# Mutating a minibinder against an ArnR1-like winged helix-turn-helix protein

The binder covered a patch where a loop bearing two adjacent tryptophans ran into a helix with exposed leucine, tyrosine and methionine side chains. Acidic residues and lysines bordered this hydrophobic centre. The surface belonged to an ArnR1-like winged helix-turn-helix domain-containing protein from a Hadesarchaea archaeon.

Target sequence: MGITEDIQWLKSDEGSLLTIFAIIAKSGPCSLRQIKMSYSKNGDWWPVKLYVKMLEEKKIVEEREGEYSLTEYGKKILETIKATEDLTAL

Starting binder, 91 residues: SALELFSPEVVERARNFARRKRGNPAFGDVILELVADPNPTVETIRRKFREIDPNFTRKRAKDFLQMLEIARREAGTELDAIALKLIDLMN

Folding the sequences together gives this model.
């Protein structure tokens, strides 16, 4: 699966994955608690752990001792988005 | 009921989780009923949860299905194990 397809996947489903990706890109290394605090959707207590796990499974983010940051592949995705799109427009 | 398929300890764990997170142990019973459903769909999940939360969205139902699929993949076929893994993912 290619980088263009992964970027489209991040933007799917109301951009929730892209929002989590952006939080980790901006604030990493950061804990799950920090990600939950930044992802301010009231009443949606379960989706953050799911979304982080989905990003981890695609090797876009990595976890080390409870802290999440972008992998080298995640950084490549970030640079590609910045080169072709405005991440803040999401 | 489908709850009879789970150990009493797992039923209590699901109810305590639901009580803590939603103030309503019935949420835990719905979780377990859906774990026991061999082929849940997004619509089935949405309808079931809306019986106890009329604001339960299709997006939440889709997220739940994804978590259930992960739980089944990681925990195998034992209903108790799937339920406990799902609760962990939701926590």
């Amino acid at each position: 699966m290619g980088i263009t397809e992964d970027i489209q996947w991040l933007k799917s489903d109301e951009g929730s994955l892209l929002t989590i990706f952006a939080i980790i890109a901006k604030s990493g290394p950061c804990s799950l608690r920090q990600i939950k605090m930044s992802y301010s959707k009231n009443g949606d207590w379960w989706p953050v752990k799911l979304y982080v796990k989905m990003l981890e499974e695609k090797k876009i983010v990595e976890e080390r001792e409870g802290e999440y940051s972008l992998t080298e592949y995640g950084k490549k995705i970030l640079e590609t988005i910045k080169a072709t799109e405005d991440l803040t427009a999401l | 009921s489908a709850l009879e398929l789970f150990s009493p300890e797992v039923v209590e764990r699901a109810r305590n989780f639901a009580r803590r997170k939603r103030g309503n142990p019935a949420f835990g019973d719905v979780i377990l009923e859906l774990v026991a459903d061999p082929n849940p769909t997004v619509e089935t999940i949405r309808r079931k949860f809306r019986e106890i939360d009329p604001n339960f969205t299709r997006k939440r139902a889709k997220d739940f299905l994804q978590m259930l699929e992960i739980a089944r993949r990681e925990a195998g076929t034992e209903l108790d194990a799937i339920a406990l893994k799902l609760i962990d993912l939701m926590n």

Binder helix 4 supplied most of the interface, reaching from target D13 across W46 and L50 to E57, while helices 1, 2 and 5 also touched the tryptophan loop. All structures and binding outcomes here came from computation, and none was measured. Each step mutated the template, meaning the best design so far, and mutations were carried forward only where stated.

## Step 1: K to N at position 62, E to K at position 74, M to I at position 90

Predicted affinity fell sharply, and the variant could not be placed reliably. In the template, binder K62 and E74 formed salt bridges with target D13 and K53, and binder M90 lay against the tryptophans. The new lysine may have repelled target K53, although no mutation was tested alone.

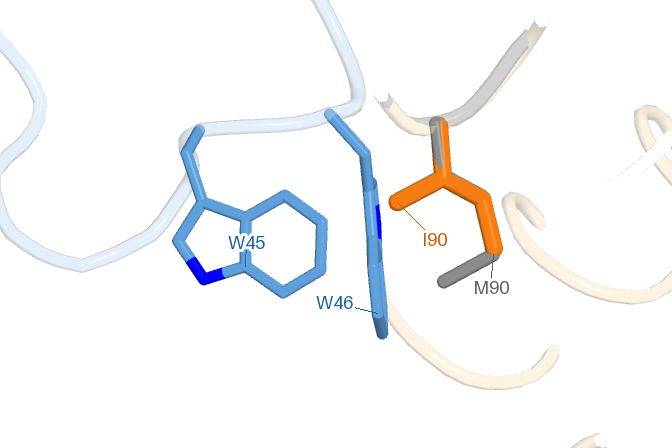
M to I at position 90 near target W45 and W46, with the variant overlaid on the template's pose, the old side chain gray, the new one orange and target residues blue. Here and below, any dashes link polar atoms that lie close in one sampled model; the text counts only contacts that most of the models share.

## Step 2: F to Y at position 17, K to R at position 59, M to F at position 90

This variant was predicted to bind worse. Binder K59 had paired with target D13 and hydrogen-bonded to S16 and Y51, whereas arginine merely rested against D13, suggesting that charge alone was insufficient. Binder F90 kept target W46 but lost W45, and position 17 made no lasting contact.

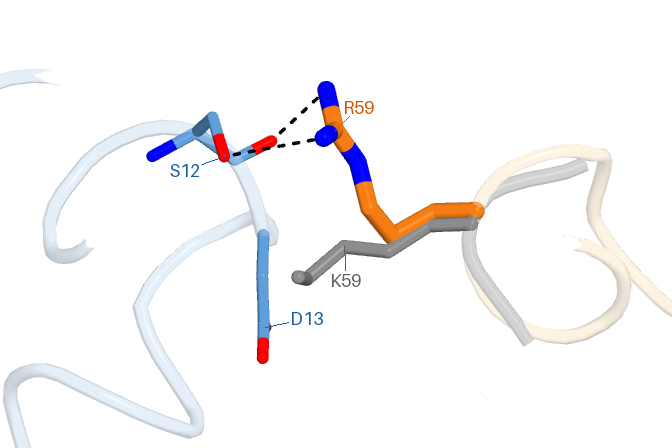
K to R at position 59 near target S12 and D13, with the old binder overlaid on the new pose.

## Step 3: F to W at position 17, M to D at position 67, D to E at position 88

The calculation strongly disfavored this set and gave no dependable pose. Binder M67 had sat against target W46 and L50, where burying a carboxylate would probably be costly. The mutations at binder D88, the partner of target K49, and at noncontacting F17 may also have contributed.

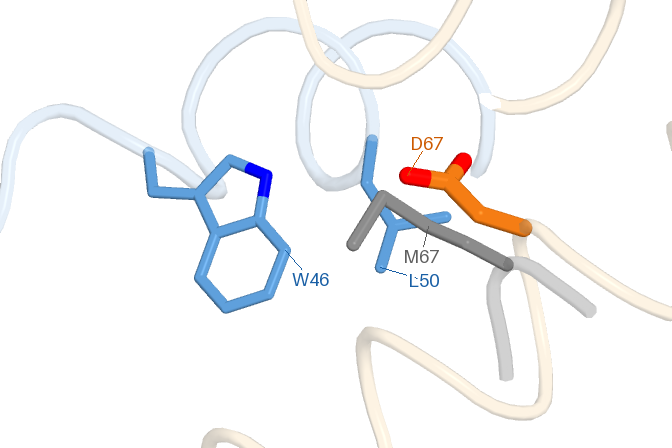
M to D at position 67, with target W46 and L50.

## Step 4: F to L at position 17, R to Q at position 60, Q to L at position 66

Computed binding was essentially unchanged, so the template stayed. Binder Q60 hydrogen-bonded to target D44, replacing arginine's salt bridge and its packing against W46. Binder L66 kept target L50 but lost M54, while position 17 remained out of contact.

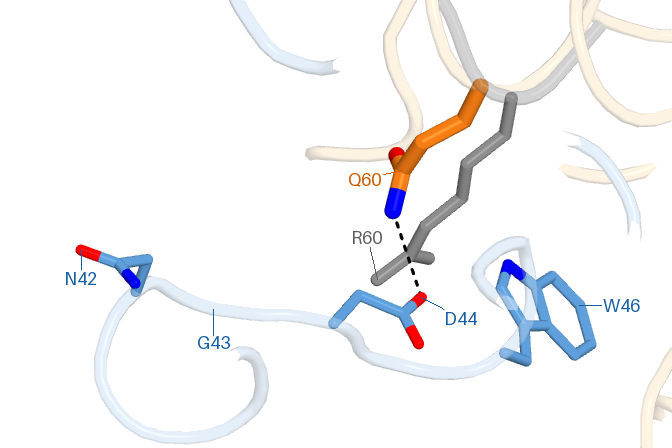
R to Q at position 60, with target N42, G43, D44 and W46.

## Step 5: F to L at position 17, R to Y at position 60, R to H at position 73

The variant was inferior by the score. Binder Y60 touched and hydrogen-bonded to target D44 but could not pair with its charge. Binder H73 lost the salt bridge to target E57, and binder K59 lost its own to D13. Weaker attraction to the acidic border was a plausible cause.

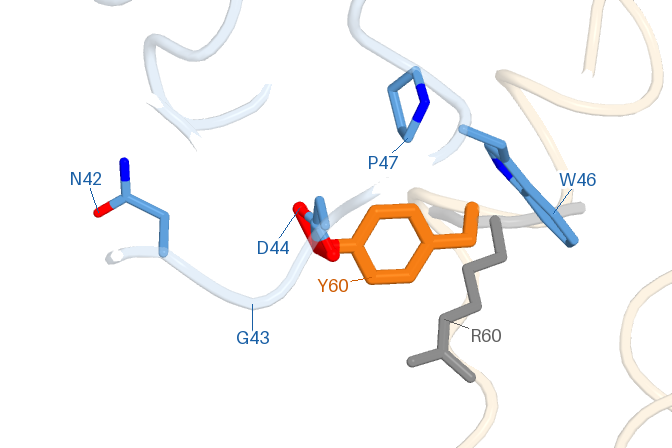
R to Y at position 60, with target N42, G43, D44, W46 and P47.

## Step 6: F to W at position 27, R to Q at position 60, D to F at position 88

Predicted affinity held about level, and nothing was kept. Binder W27 left target W46, while binder Q60 gave up the D44 salt bridge and lay against both tryptophans. Binder F88 retained the backbone hydrogen bond with target K49 and exchanged charge pairing for packing, which may have offset the losses.

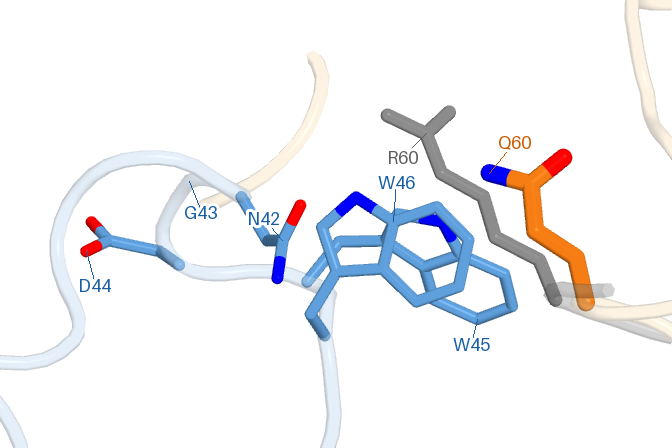
R to Q at position 60 beside target N42, G43, D44, W45 and W46.

## Step 7: R to M at position 22, F to P at position 27, I to A at position 70

Computed binding went down steeply, with no trustworthy complex to inspect. Binder R22, F27 and I70 had touched target W45, W46 and K53, respectively. Proline may have distorted helix 2, and alanine may have left a gap beside helix 4.

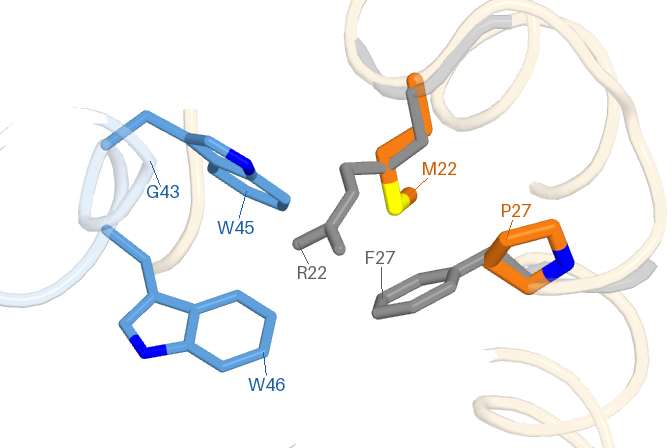
R to M at position 22 and F to P at position 27, overlaid on the template's pose near target G43, W45 and W46.

## Step 8: K to F at position 21, R to H at position 22, R to V at position 73

The calculation showed no clear preference, and the template remained. Binder F21 reached target W46 as well as W45, and binder F64 also gained W46. However, binder H22 lost target W45 and binder V73 lost the E57 salt bridge, so gains and losses may have cancelled.

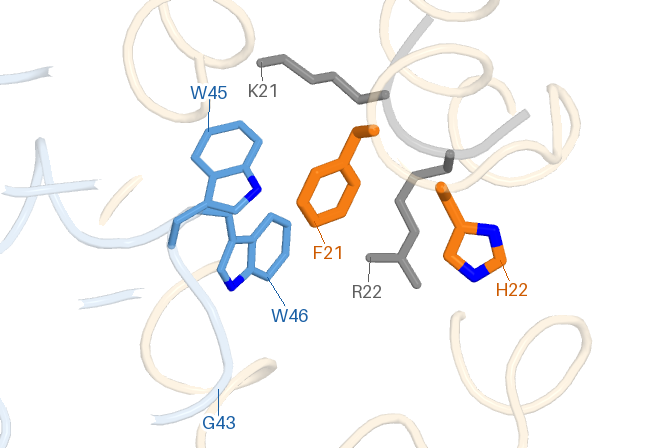
K to F at position 21 and R to H at position 22, with target G43, W45 and W46.

## Step 9: F to L at position 27, E to K at position 74

This pair was disfavored by the calculation, and its placement was uncertain. Leucine removed an aromatic ring that had met target W46. Binder K74 might have suited nearby target E57, but it replaced the partner of target K53 with a like charge, possibly the greater cost.

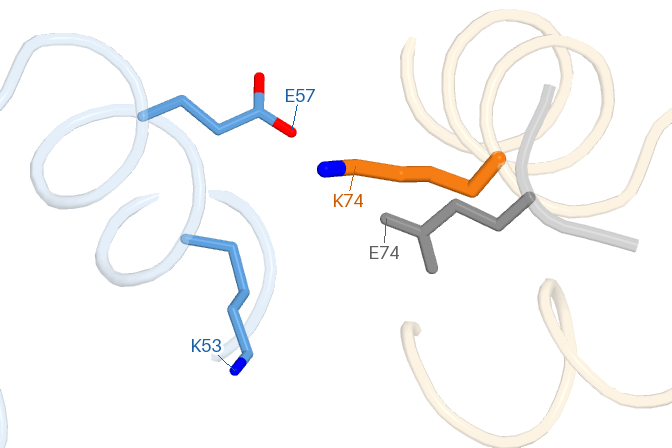
E to K at position 74, with target K53 and E57.

## Step 10: K to N at position 21, R to Q at position 60, M to Q at position 67

Predicted affinity fell. Binder N21 still met target W45, but binder Q60 only grazed G43 and D44. Binder Q67 hydrogen-bonded to the backbone of target W46 in place of methionine's packing against W46 and L50, probably a poor trade on a hydrophobic surface. Among other shifts, binder R73 lost target E57.

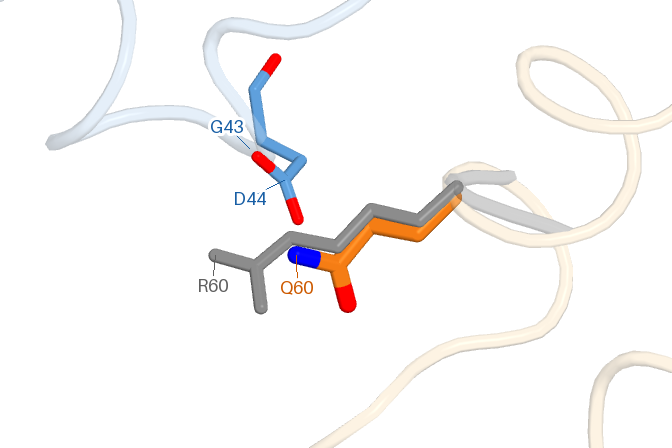
R to Q at position 60 near target G43 and D44, with the old binder overlaid on the new pose.

## Step 11: K to Q at position 62, E to L at position 74

The variant was predicted to bind far worse and had no reliable pose. Both mutations neutralized salt-bridge partners, those of target D13 and K53. Leucine also removed a like charge near target E57, but any relief apparently failed to compensate.

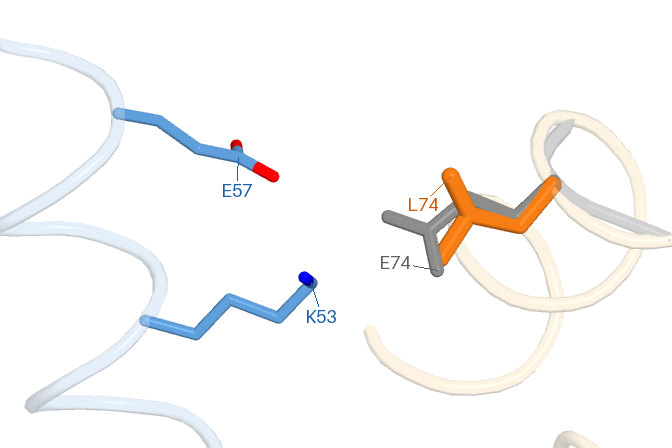
E to L at position 74, overlaid on the template's pose near target K53 and E57.

## Step 12: Q to L at position 66, I to Y at position 70

Predicted affinity rose sharply, and this variant became the template. Binder L66 lay against target L50 and Y51, where glutamine had met L50 and M54. Binder I70 had rested on target K53, whereas tyrosine reached L50 and hydrogen-bonded to E57. A ring tipped with a hydroxyl plausibly suited this boundary between nonpolar and charged surface.

Elsewhere, binder F64 gained target W46 and binder R22 paired with target D44, while binder K59 and R73 lost their salt bridges. L66 had also appeared in the neutral step 4, which hinted at a role for Y70 without isolating it.

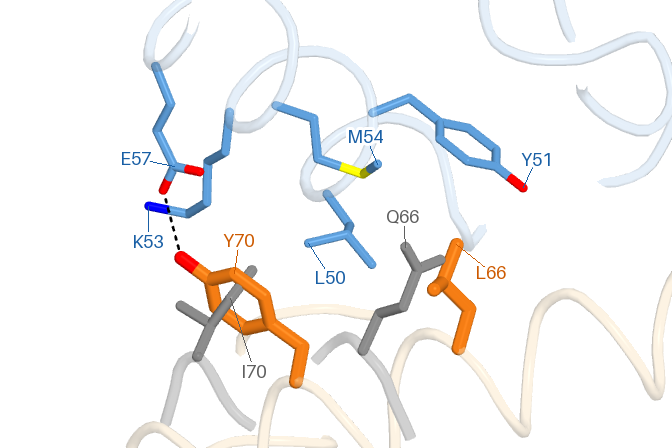
Q to L at position 66 and I to Y at position 70, with target L50, Y51, K53, M54 and E57.

## Step 13: R to S at position 60, K to P at position 62, M to S at position 67

By the score, this variant was far inferior to the new template. Binder S60 held target D44 through hydrogen bonding alone, and binder S67 scarcely reached the surface of W46, P47 and L50 that methionine had covered. Proline removed binder K62's salt bridge, by then with target E14, and may have strained helix 4.

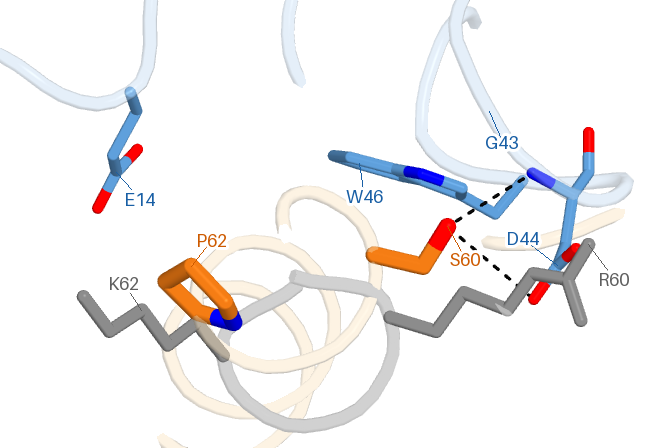
R to S at position 60 and K to P at position 62, with target E14, G43, D44 and W46.

## Step 14: K to N at position 62, F to I at position 64, D to G at position 88

Computed binding went down. Binder I64 still touched target W46, but binder N62 and G88 lost the salt bridges to target E14 and K49, and binder L66 slipped off target L50. Other salt bridges re-formed, so poorer packing or glycine's flexibility in helix 5 may have mattered too.

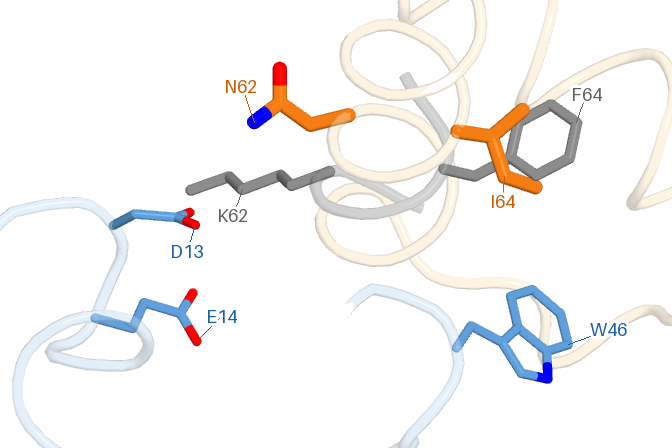
K to N at position 62 and F to I at position 64, with target D13, E14 and W46.

## Step 15: F to V at position 49, L to Y at position 66, D to R at position 88

This set was heavily disfavored by the calculation. Binder Y66 only brushed target L50 and Y51, where leucine had packed. Binder R88 kept the backbone hydrogen bond but offered target K49 a like charge. Shrinking binder F49, which made no lasting target contact, may have loosened the fold.

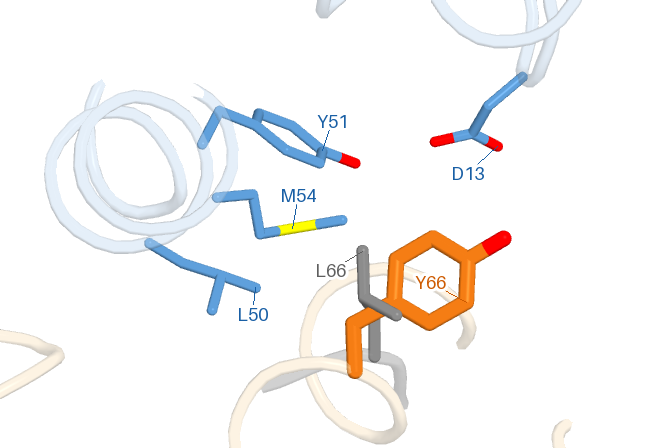
L to Y at position 66, with target D13, L50, Y51 and M54.

## Step 16: R to M at position 22, D to N at position 80, N to Q at position 91

The variant was superior by the score and became the template. Binder M22 traded a salt bridge with target D44 for packing against W46, binder F17 gained target W45, and binder K59 paired with D13 again. Binder Q91 kept the backbone hydrogen bond with target K36, and position 80 stayed out of contact. Better coverage of the tryptophans was one possible explanation.

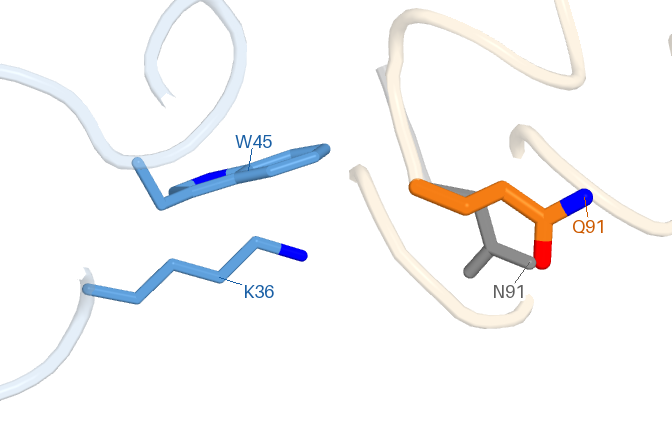
N to Q at position 91, with target K36 and W45.

## Step 17: R to E at position 20, R to Q at position 60, M to L at position 67

Computed binding went up, and all three mutations entered the template. Binder Q60 replaced the salt bridge to target D44 with a hydrogen bond and still packed against D44 and W46. Binder L67 kept target W46 and L50 but not P47, and position 20 made no lasting contact.

Nearby, binder D63 gained target W46 as binder M22 and F56 left it, and binder Y70 shifted from target K53 to M54. These contacts did not clearly explain the gain. Q60 had appeared in neutral and inferior variants, so its effect remained unresolved.

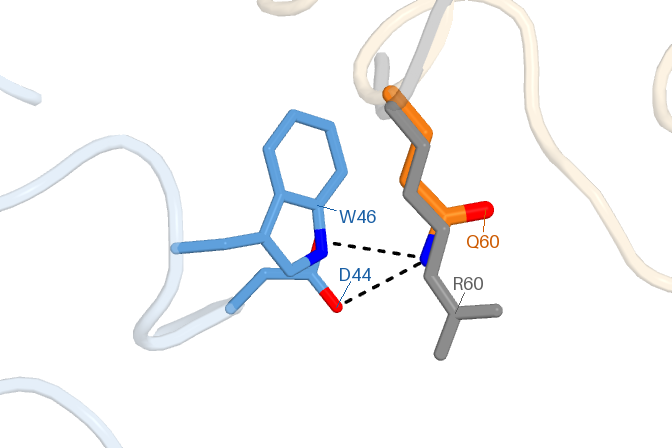
R to Q at position 60, with target D44 and W46.

## Step 18: K to V at position 21, I to V at position 52

The pair was predicted to bind worse and was dropped. Binder V21 still touched target W45, and position 52 remained off the interface, but binder F17 and F64 lost the tryptophans. The shorter side chains may have disturbed the helix packing that positioned those rings.

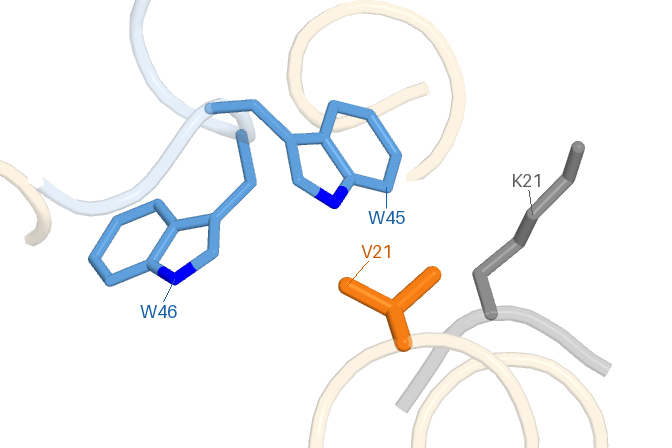
K to V at position 21, with target W45 and W46.

## The final design and what the predictions favored

The best design came from step 17 and was predicted to bind far better than the start, with a confidently modelled interface. Its new residues were E20, M22, Q60, L66, L67, Y70, N80 and Q91.

Final sequence: SALELFSPEVVERARNFAREKMGNPAFGDVILELVADPNPTVETIRRKFREIDPNFTRKQAKDFLLLLEYARREAGTELNAIALKLIDLMQ

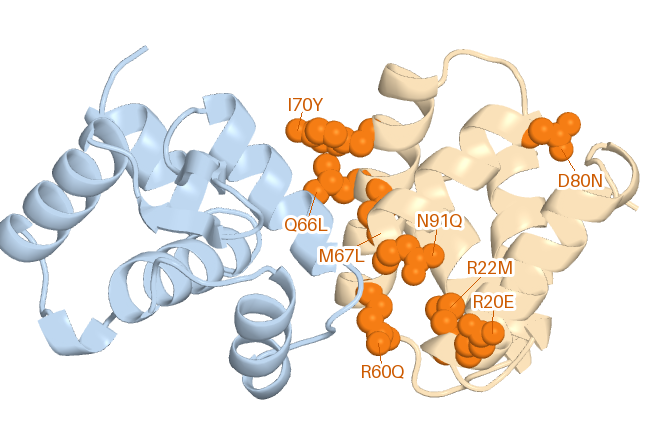
The final complex, with the target pale blue, the binder pale orange and side chains that differ from the start as orange spheres.

The predictions favored a hydrophobic face on binder helix 4 over target W46, L50 and M54, with leucines at positions 66 and 67 and a tyrosine at 70 that also hydrogen-bonded to target E57. Binder F17, K21, F64 and M90 covered the tryptophans with rings or long side chains. Position 60 accepted arginine or glutamine beside target D44.

Around this centre, the calculation favored complementary charges: binder K59 with target D13, binder R73 with target E57, binder E74 with target K53, and binder D88 with target K49. R73 and D88 were each replaced in a neutral variant, whereas every variant altering binder K59, K62, E74 or M90 was disfavored.

The predictions also argued against polar residues at binder position 67, tyrosine at 66, alanine at 70, proline or glycine within helices, and smaller hydrophobic side chains in helix 3. Because mutations always came in groups, each of these preferences remained an inference.